Q: What is the starting design, and how does it sit on the target?

A: It is a 115-residue nanobody against an MPN domain-containing protein, and the model cannot settle on a placement for it. Every structure and outcome here is a computed prediction, with no assay behind it.

Q: These are the sequences, each numbered sequentially along its chain rather than by an antibody scheme.

Target: MLHVVQRKDTLDKIGYEELVDIDGIGETKACQILASFELARRYFGKKDVKITFPSDVLPFVRDISDKRQEHFVCLALNGANEVIGNRVVTVGLLNSNQVHPREVFSDAIVDRAASIILVHNHPSGDTEPSQEDIAITKRLVQAGELLGIKIHDHVIMSKNGYTSMKERGVI

Starting design: EVQLVESGGGLVQAGESLRLSCAASGSISGIDAWGWYRQPPGKQREGVAAIFSDGSPAYAESVKGRFAISKANAKNTVYLQMNSLRPEDTAVYYCKVLKGHDDYWGQGTQVTVSS

The predicted pose of the binder on its target:
Amino acid sequence: MLHVVQRKDTLDKIGYEELVDIDGIGETKACQILASFELARRYFGKKDVKITFPSDVLPFVRDISDKRQEHFVCLALNGANEVIGNRVVTVGLLNSNQVHPREVFSDAIVDRAASIILVHNHPSGDTEPSQEDIAITKRLVQAGELLGIKIHDHVIMSKNGYTSMKERGVI
Amino acid sequence: EVQLVESGGGLVQAGESLRLSCAASGSISGIDAWGWYRQPPGKQREGVAAIFSDGSPAYAESVKGRFAISKANAKNTVYLQMNSLRPEDTAVYYCKVLKGHDDYWGQGTQVTVSS
């Protein structure tokens, strides 16, 4: 059973992220390359951390902080708030027609996620939520309620910092 | 570039208190948050408490009302006061500093709570 398994004793986060960014190596092959011990989706090293505070998501998505296009990411969590999936849902201009609940929740359902956290970057460096960001968030929260998959937060990040929609009261 | 040293761990009985300290050195300007995390035996590291640059604290639900985080700015030290300890609080406790997007971690201090 694979939940975001973090263990190969000498692995680090950069190695996993580099592997999954290589064309032809998807998440499954990255796990297979790293899985001499426990099956793992990401390098977690000895500092693998459950999501407790919004900033705890940043190590899982550090690679998108300086991307020149918006990347919308879904982190799938199990019942213990451990990350079990990390998938880019869309790249490019984000609007409520492009970020569809089917695309966000499909892999979360297959992975049997108890909950998810949404993340996207703002290439501008500003982390203030746009009206479109707020609308997308509310639509997805409603869909999650119907599907039984709670959205804990939607974090907007940039190279300069992050903003949590939950802390802003949007969720 | 930020170096963190935890202290204050040990063996205590359920219901007792401990105070952990974390001293920071090195490139300590621009720290966004200080945090305490713990790794229970056989489990992933989890957040316990955080204090942000504006002085506001945050706590995991399992420790609210029992633990208190505080910061002594003049000493570049953050504290975790742990009251009413339970066996479930047994873990290695780590100090973390968030500076920009980078996490800096200490080596950890063991806290063991016997029943």

The first step is A50Y, in the binder's CDR2. What does it do?

A: With the pose uncertain, A50 has no contacts to speak of. The edit makes the design more likely to bind, by the model, and it becomes the running best. Y50 lies against the target's F53 and S55 and hydrogen-bonds to S55. Its ring and hydroxyl probably supply an anchor that alanine cannot.

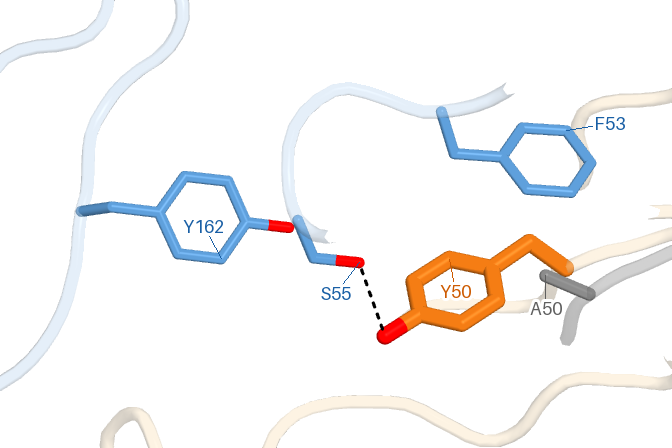
A50Y near the target's F53, S55 and Y162, with the old side chain gray, the new one orange and target residues blue. Here and below, any dashes link polar atoms that lie close in one sampled model; only those that persist from model to model count as bonds in the text.

Q: And H101I, in CDR3?

A: H101 rests against the target's L58, S65 and K159, and its backbone hydrogen-bonds to R62. Binding becomes far more likely in the model, so this edit is kept too. I101 retains that bond and meets L58, K159 and G161. A nonpolar side chain seems to suit the leucine and the carbon stretch of the lysine better than a polar ring does.

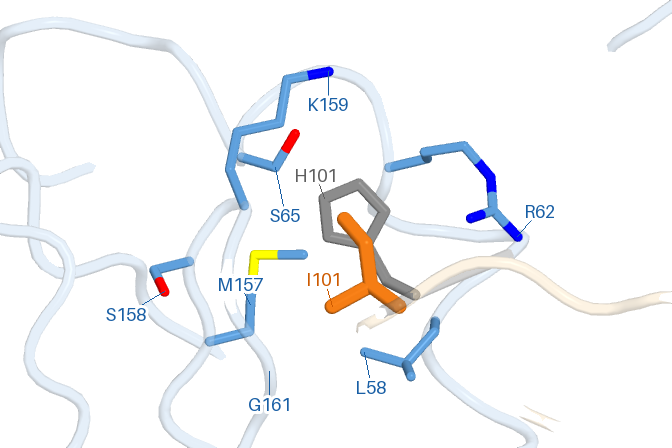
H101I among the target's L58, R62, S65, K159 and G161.

Q: What about A33V in CDR1, together with F52L and A58Y in CDR2?

A: A33 has no lasting contact, F52 grazes the target's Y162 and E167, and A58 sits against its F53. The model finds this design more likely to bind, and all three edits join the running best. V33 reaches Y162, L52 stays marginal and Y58 leans on E167. The binder's Y50 adds contact with P54 and E167, moving its hydrogen bond from S55 to E167. Its Q44 loses the target's E82, and its E46 loses a salt bridge to K50. Closer packing around Y162 and E167 may explain the gain, but no single edit can be credited.

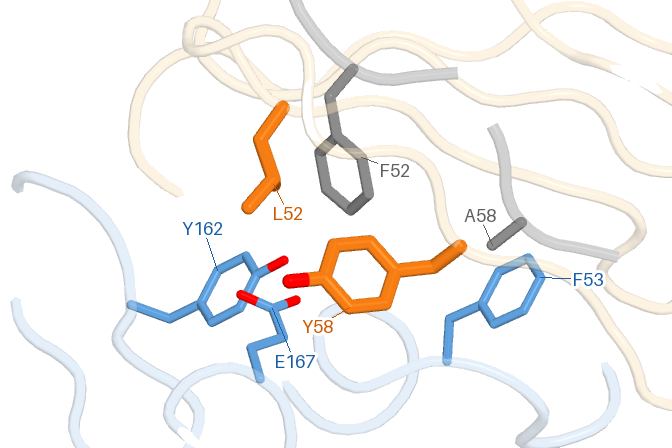
A58Y and F52L near the target's F53, Y162 and E167.

Q: What happens with G100A, in CDR3?

A: G100 only skims the target's K159, N160 and G161. The predicted chance of binding is about the same, and the running best stands. A100 rests on N160, a contact that apparently adds little.

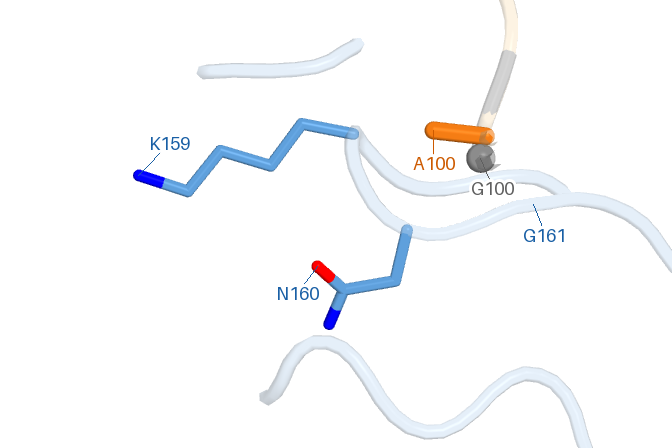
G100A beside the target's K159, N160 and G161.

Q: And G100K?

A: This replaces the same lightly touching glycine. Again the model sees about the same likelihood of binding, so glycine stays. K100 also meets N160. Since both a methyl and a long charged chain fit, the position probably has room to spare.

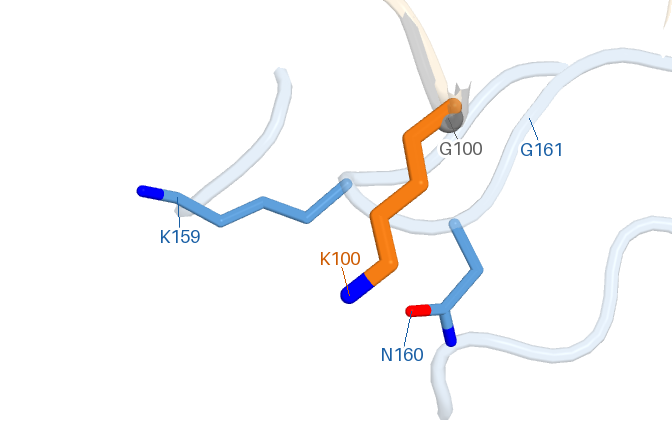
G100K beside the target's K159, N160 and G161.

Q: The next step combines Y50A, Y58S and I101L. How does it fare?

A: Y50 touches the target's F53, P54 and E167, bonding to the last, and Y58 also leans on E167. I101 contacts L58, M157, K159 and G161. By the model, the result is less likely to bind, and it is set aside. A50 and S58 reach only F53, while L101 keeps the isoleucine's contacts. The binder's K96 also loses its hydrogen bond to the target's S55. Losing the hold on E167 is a plausible cause, though the edits come together.

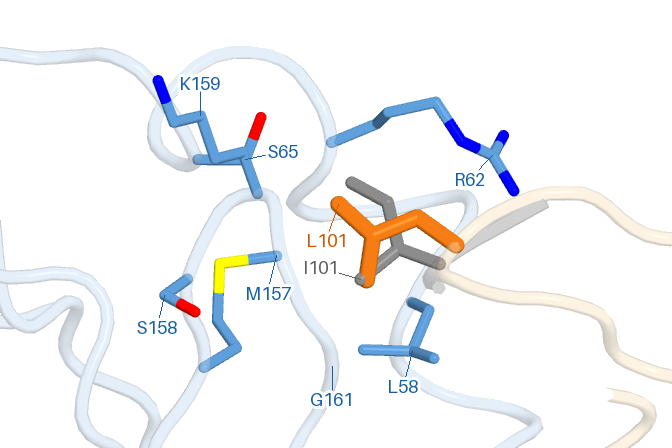
I101L among the target's L58, R62, M157, K159 and G161.

Q: What does Y50L do alone?

A: It replaces the tyrosine spanning the target's F53, P54 and E167. Predicted binding becomes less likely, so Y50 remains. L50 meets only F53, and the interface shifts. The binder's V33 leaves Y162 and its K96 loses S55, while its Q44, E46 and Y58 regain earlier interactions with the target's E82, K50 and F53. Hydrophobic bulk alone seems insufficient, as leucine lacks both the flat ring and the hydroxyl.

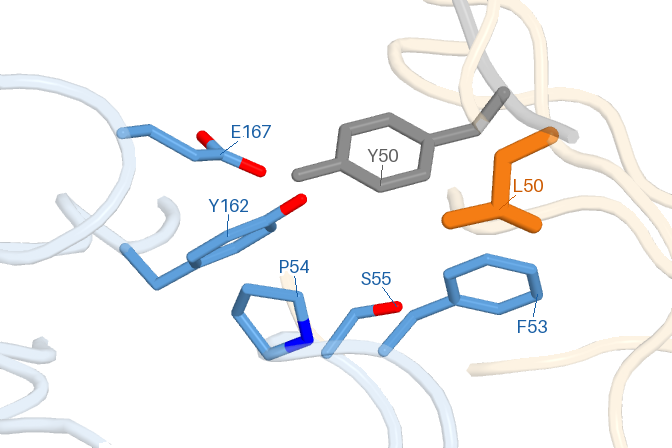
Y50L near the target's F53, P54 and E167.

Q: And D103E, in CDR3?

A: D103 just brushes the target's P59. The model rates the design about as likely to bind, and the edit is not kept. E103 comes near S55, P59 and R62, but only lightly, so the longer acid appears to find no firm partner.

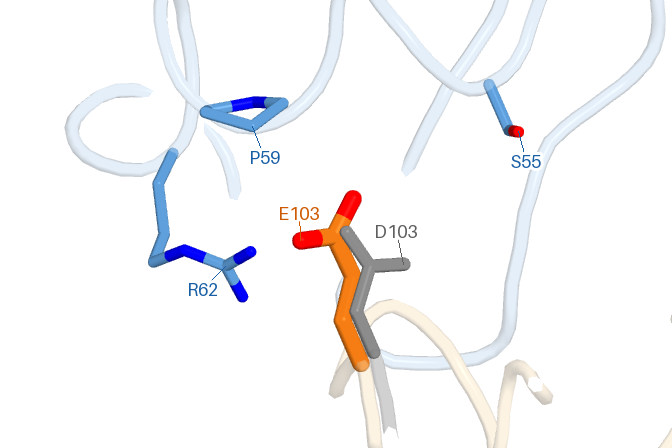
D103E near the target's S55, P59 and R62.

Q: What about I101S?

A: I101 nestles among the target's L58, M157, K159 and G161, with its backbone bonded to R62. Serine leaves the design less likely to bind, by the model, so isoleucine stays. S101 contacts only K159, with which it forms a backbone-to-backbone hydrogen bond. That evidently fails to repay the lost nonpolar packing and the R62 bond.

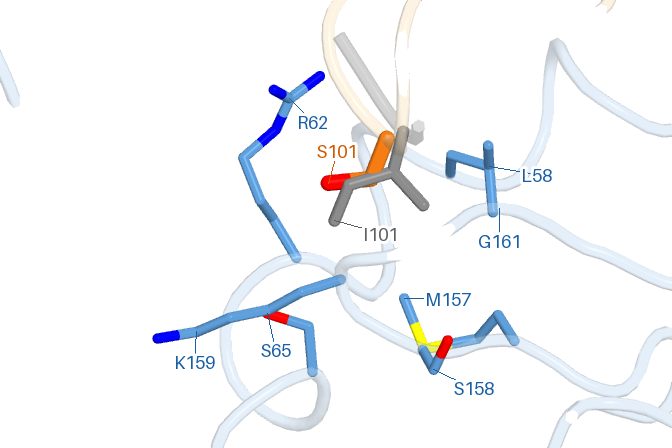
I101S among the target's L58, R62, M157, K159 and G161.

Q: How do Y50T, L98Q and G100L fare together?

A: Y50 holds the target's F53, P54 and E167. In CDR3, L98 lies against the target's L58 and Y162, and G100 skims the loop around N160. The model judges this design far less likely to bind, and it is dropped. The binder takes a different pose: T50 touches E167 and bonds to its backbone, Q98 meets K166, and L100 lands on T52 and F53. Removing two well-packed side chains may undo the old placement, but the blame cannot be divided.

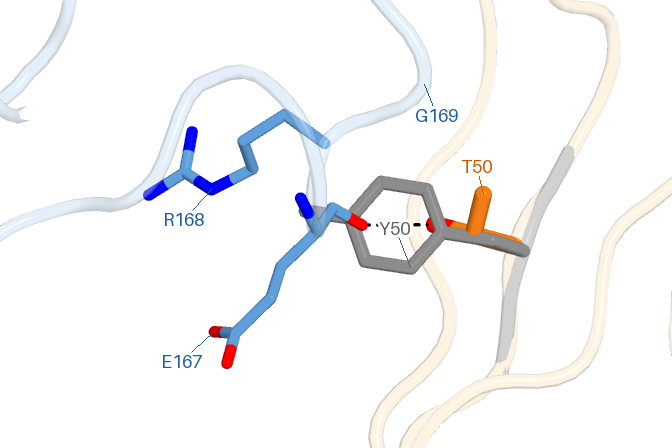
Y50T near the target's E167, R168 and G169, with the old binder laid onto the new pose.

Q: And Y50W?

A: Y50's ring lies by the target's F53 and P54, and it hydrogen-bonds to E167. With tryptophan, the modelled likelihood of binding falls sharply, so the running best is unchanged. W50 touches F53, P54, S55 and Y162 but misses E167. Taken with leucine, this suggests the site needs tyrosine's shape and hydroxyl, and that a bigger ring is no substitute.

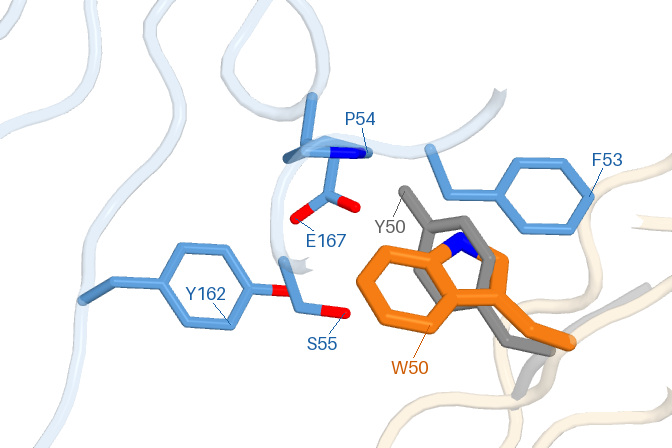
Y50W near the target's F53, P54, S55, Y162 and E167.

Q: What does Y59L, in CDR2, do?

A: Y59 makes only glancing contact with the target's F53. The predicted chance of binding hardly moves, and the edit is left behind. L59 is just as peripheral, which probably explains why.

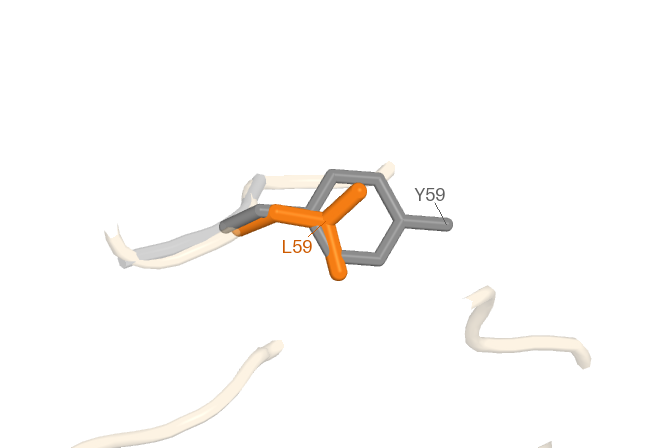
Y59L, with the old binder laid onto the new pose and no target residue close enough to draw.

Q: And L98R?

A: L98 sits against the target's L58 and Y162. By the model, arginine makes binding far less likely, so leucine stays. R98 turns to the target's S55 and bonds to its backbone, and the binder's K96 loses its salt bridge to D56. The new charge probably both abandons a nonpolar patch and disturbs the neighbouring ion pair.

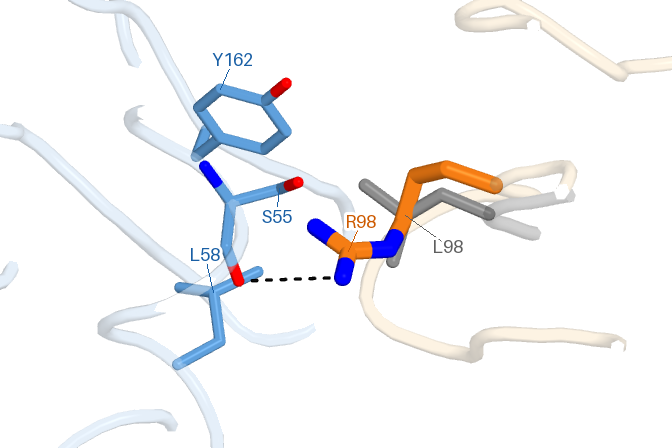
L98R near the target's S55, L58 and Y162.

Q: What about I101L by itself?

A: I101 contacts the target's L58, M157, K159 and G161 and bonds to R62 through its backbone. The design is about equally likely to bind in the model, and I101 is retained. L101 keeps all of this and adds S158. The site seems to accept either branched nonpolar side chain, which points to Y50A and Y58S as the cost in the earlier combination.

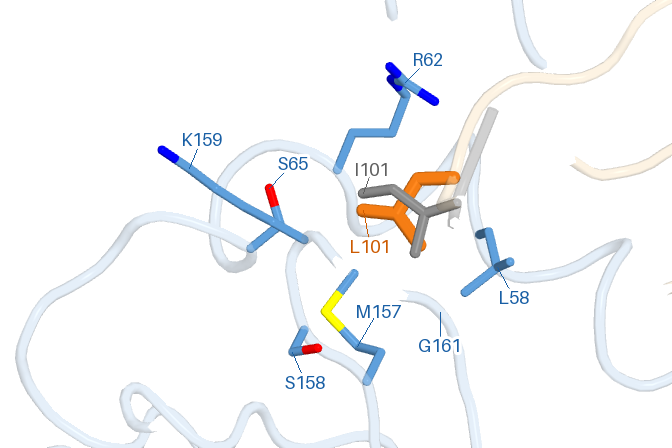
I101L among the target's L58, R62, M157, S158, K159 and G161.

Q: And Y58H?

A: The binder's Y58 leans on the target's E167. Histidine leaves the predicted likelihood of binding essentially level, and the running best stands. H58 only grazes E167, so close contact from this position seems dispensable.

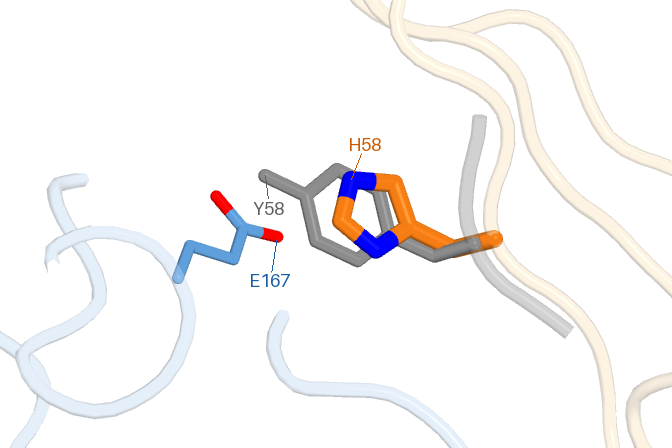
Y58H beside the target's E167.

Q: What happens with D32G in CDR1, Y58F, and K96L in CDR3?

A: D32 brushes the target's N160, and Y58 rests on E167. K96 hydrogen-bonds to S55 and forms a salt bridge with D56. This design is far less likely to bind, by the model, and is discarded. F58 still meets E167, while G32 and L96 have no lasting contact. Losing the lysine's polar bonds is the likeliest cause, though no step isolates it.

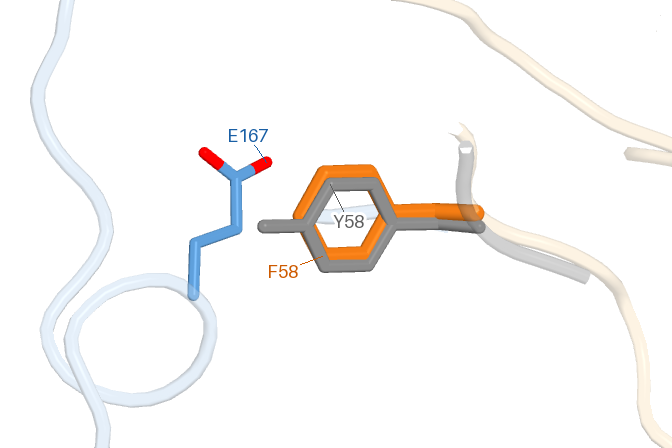
Y58F beside the target's E167.

Q: Which design is best overall?

A: The one from the third step, carrying A33V, A50Y, F52L, A58Y and H101I. The model places it confidently and finds it far more likely to bind than the start.

Final design: EVQLVESGGGLVQAGESLRLSCAASGSISGIDVWGWYRQPPGKQREGVAYILSDGSPYYAESVKGRFAISKANAKNTVYLQMNSLRPEDTAVYYCKVLKGIDDYWGQGTQVTVSS

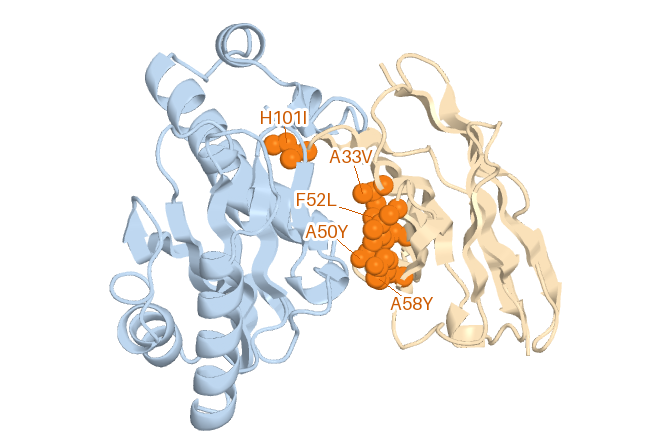
The whole final complex, with the target pale blue, the binder pale orange and side chains that differ from the start as orange spheres.

Q: So what does this target want from a binder?

A: The predictions favor tyrosine at binder position 50, lying against the target's F53 and P54 and bonding to E167. They favor isoleucine or leucine at 101, against the target's L58, M157, K159 and G161, and leucine at 98, against its L58 and Y162. The binder's V33 also meets Y162.

Polar contacts surround this patch, with the binder's K96 pairing with D56 and its D102 with R62, though neither is tested alone. The framework contributes too: Y37, Q44 through G47, and W105 engage the target's stretch from K47 to T52, and Y37 also bonds to D56.

Binder positions 58, 59, 100 and 103 tolerate the single edits tried, with no predicted gain. The predictions argue against leucine or tryptophan at 50, serine or histidine at 101, arginine at 98 and, less certainly, giving up the lysine at 96.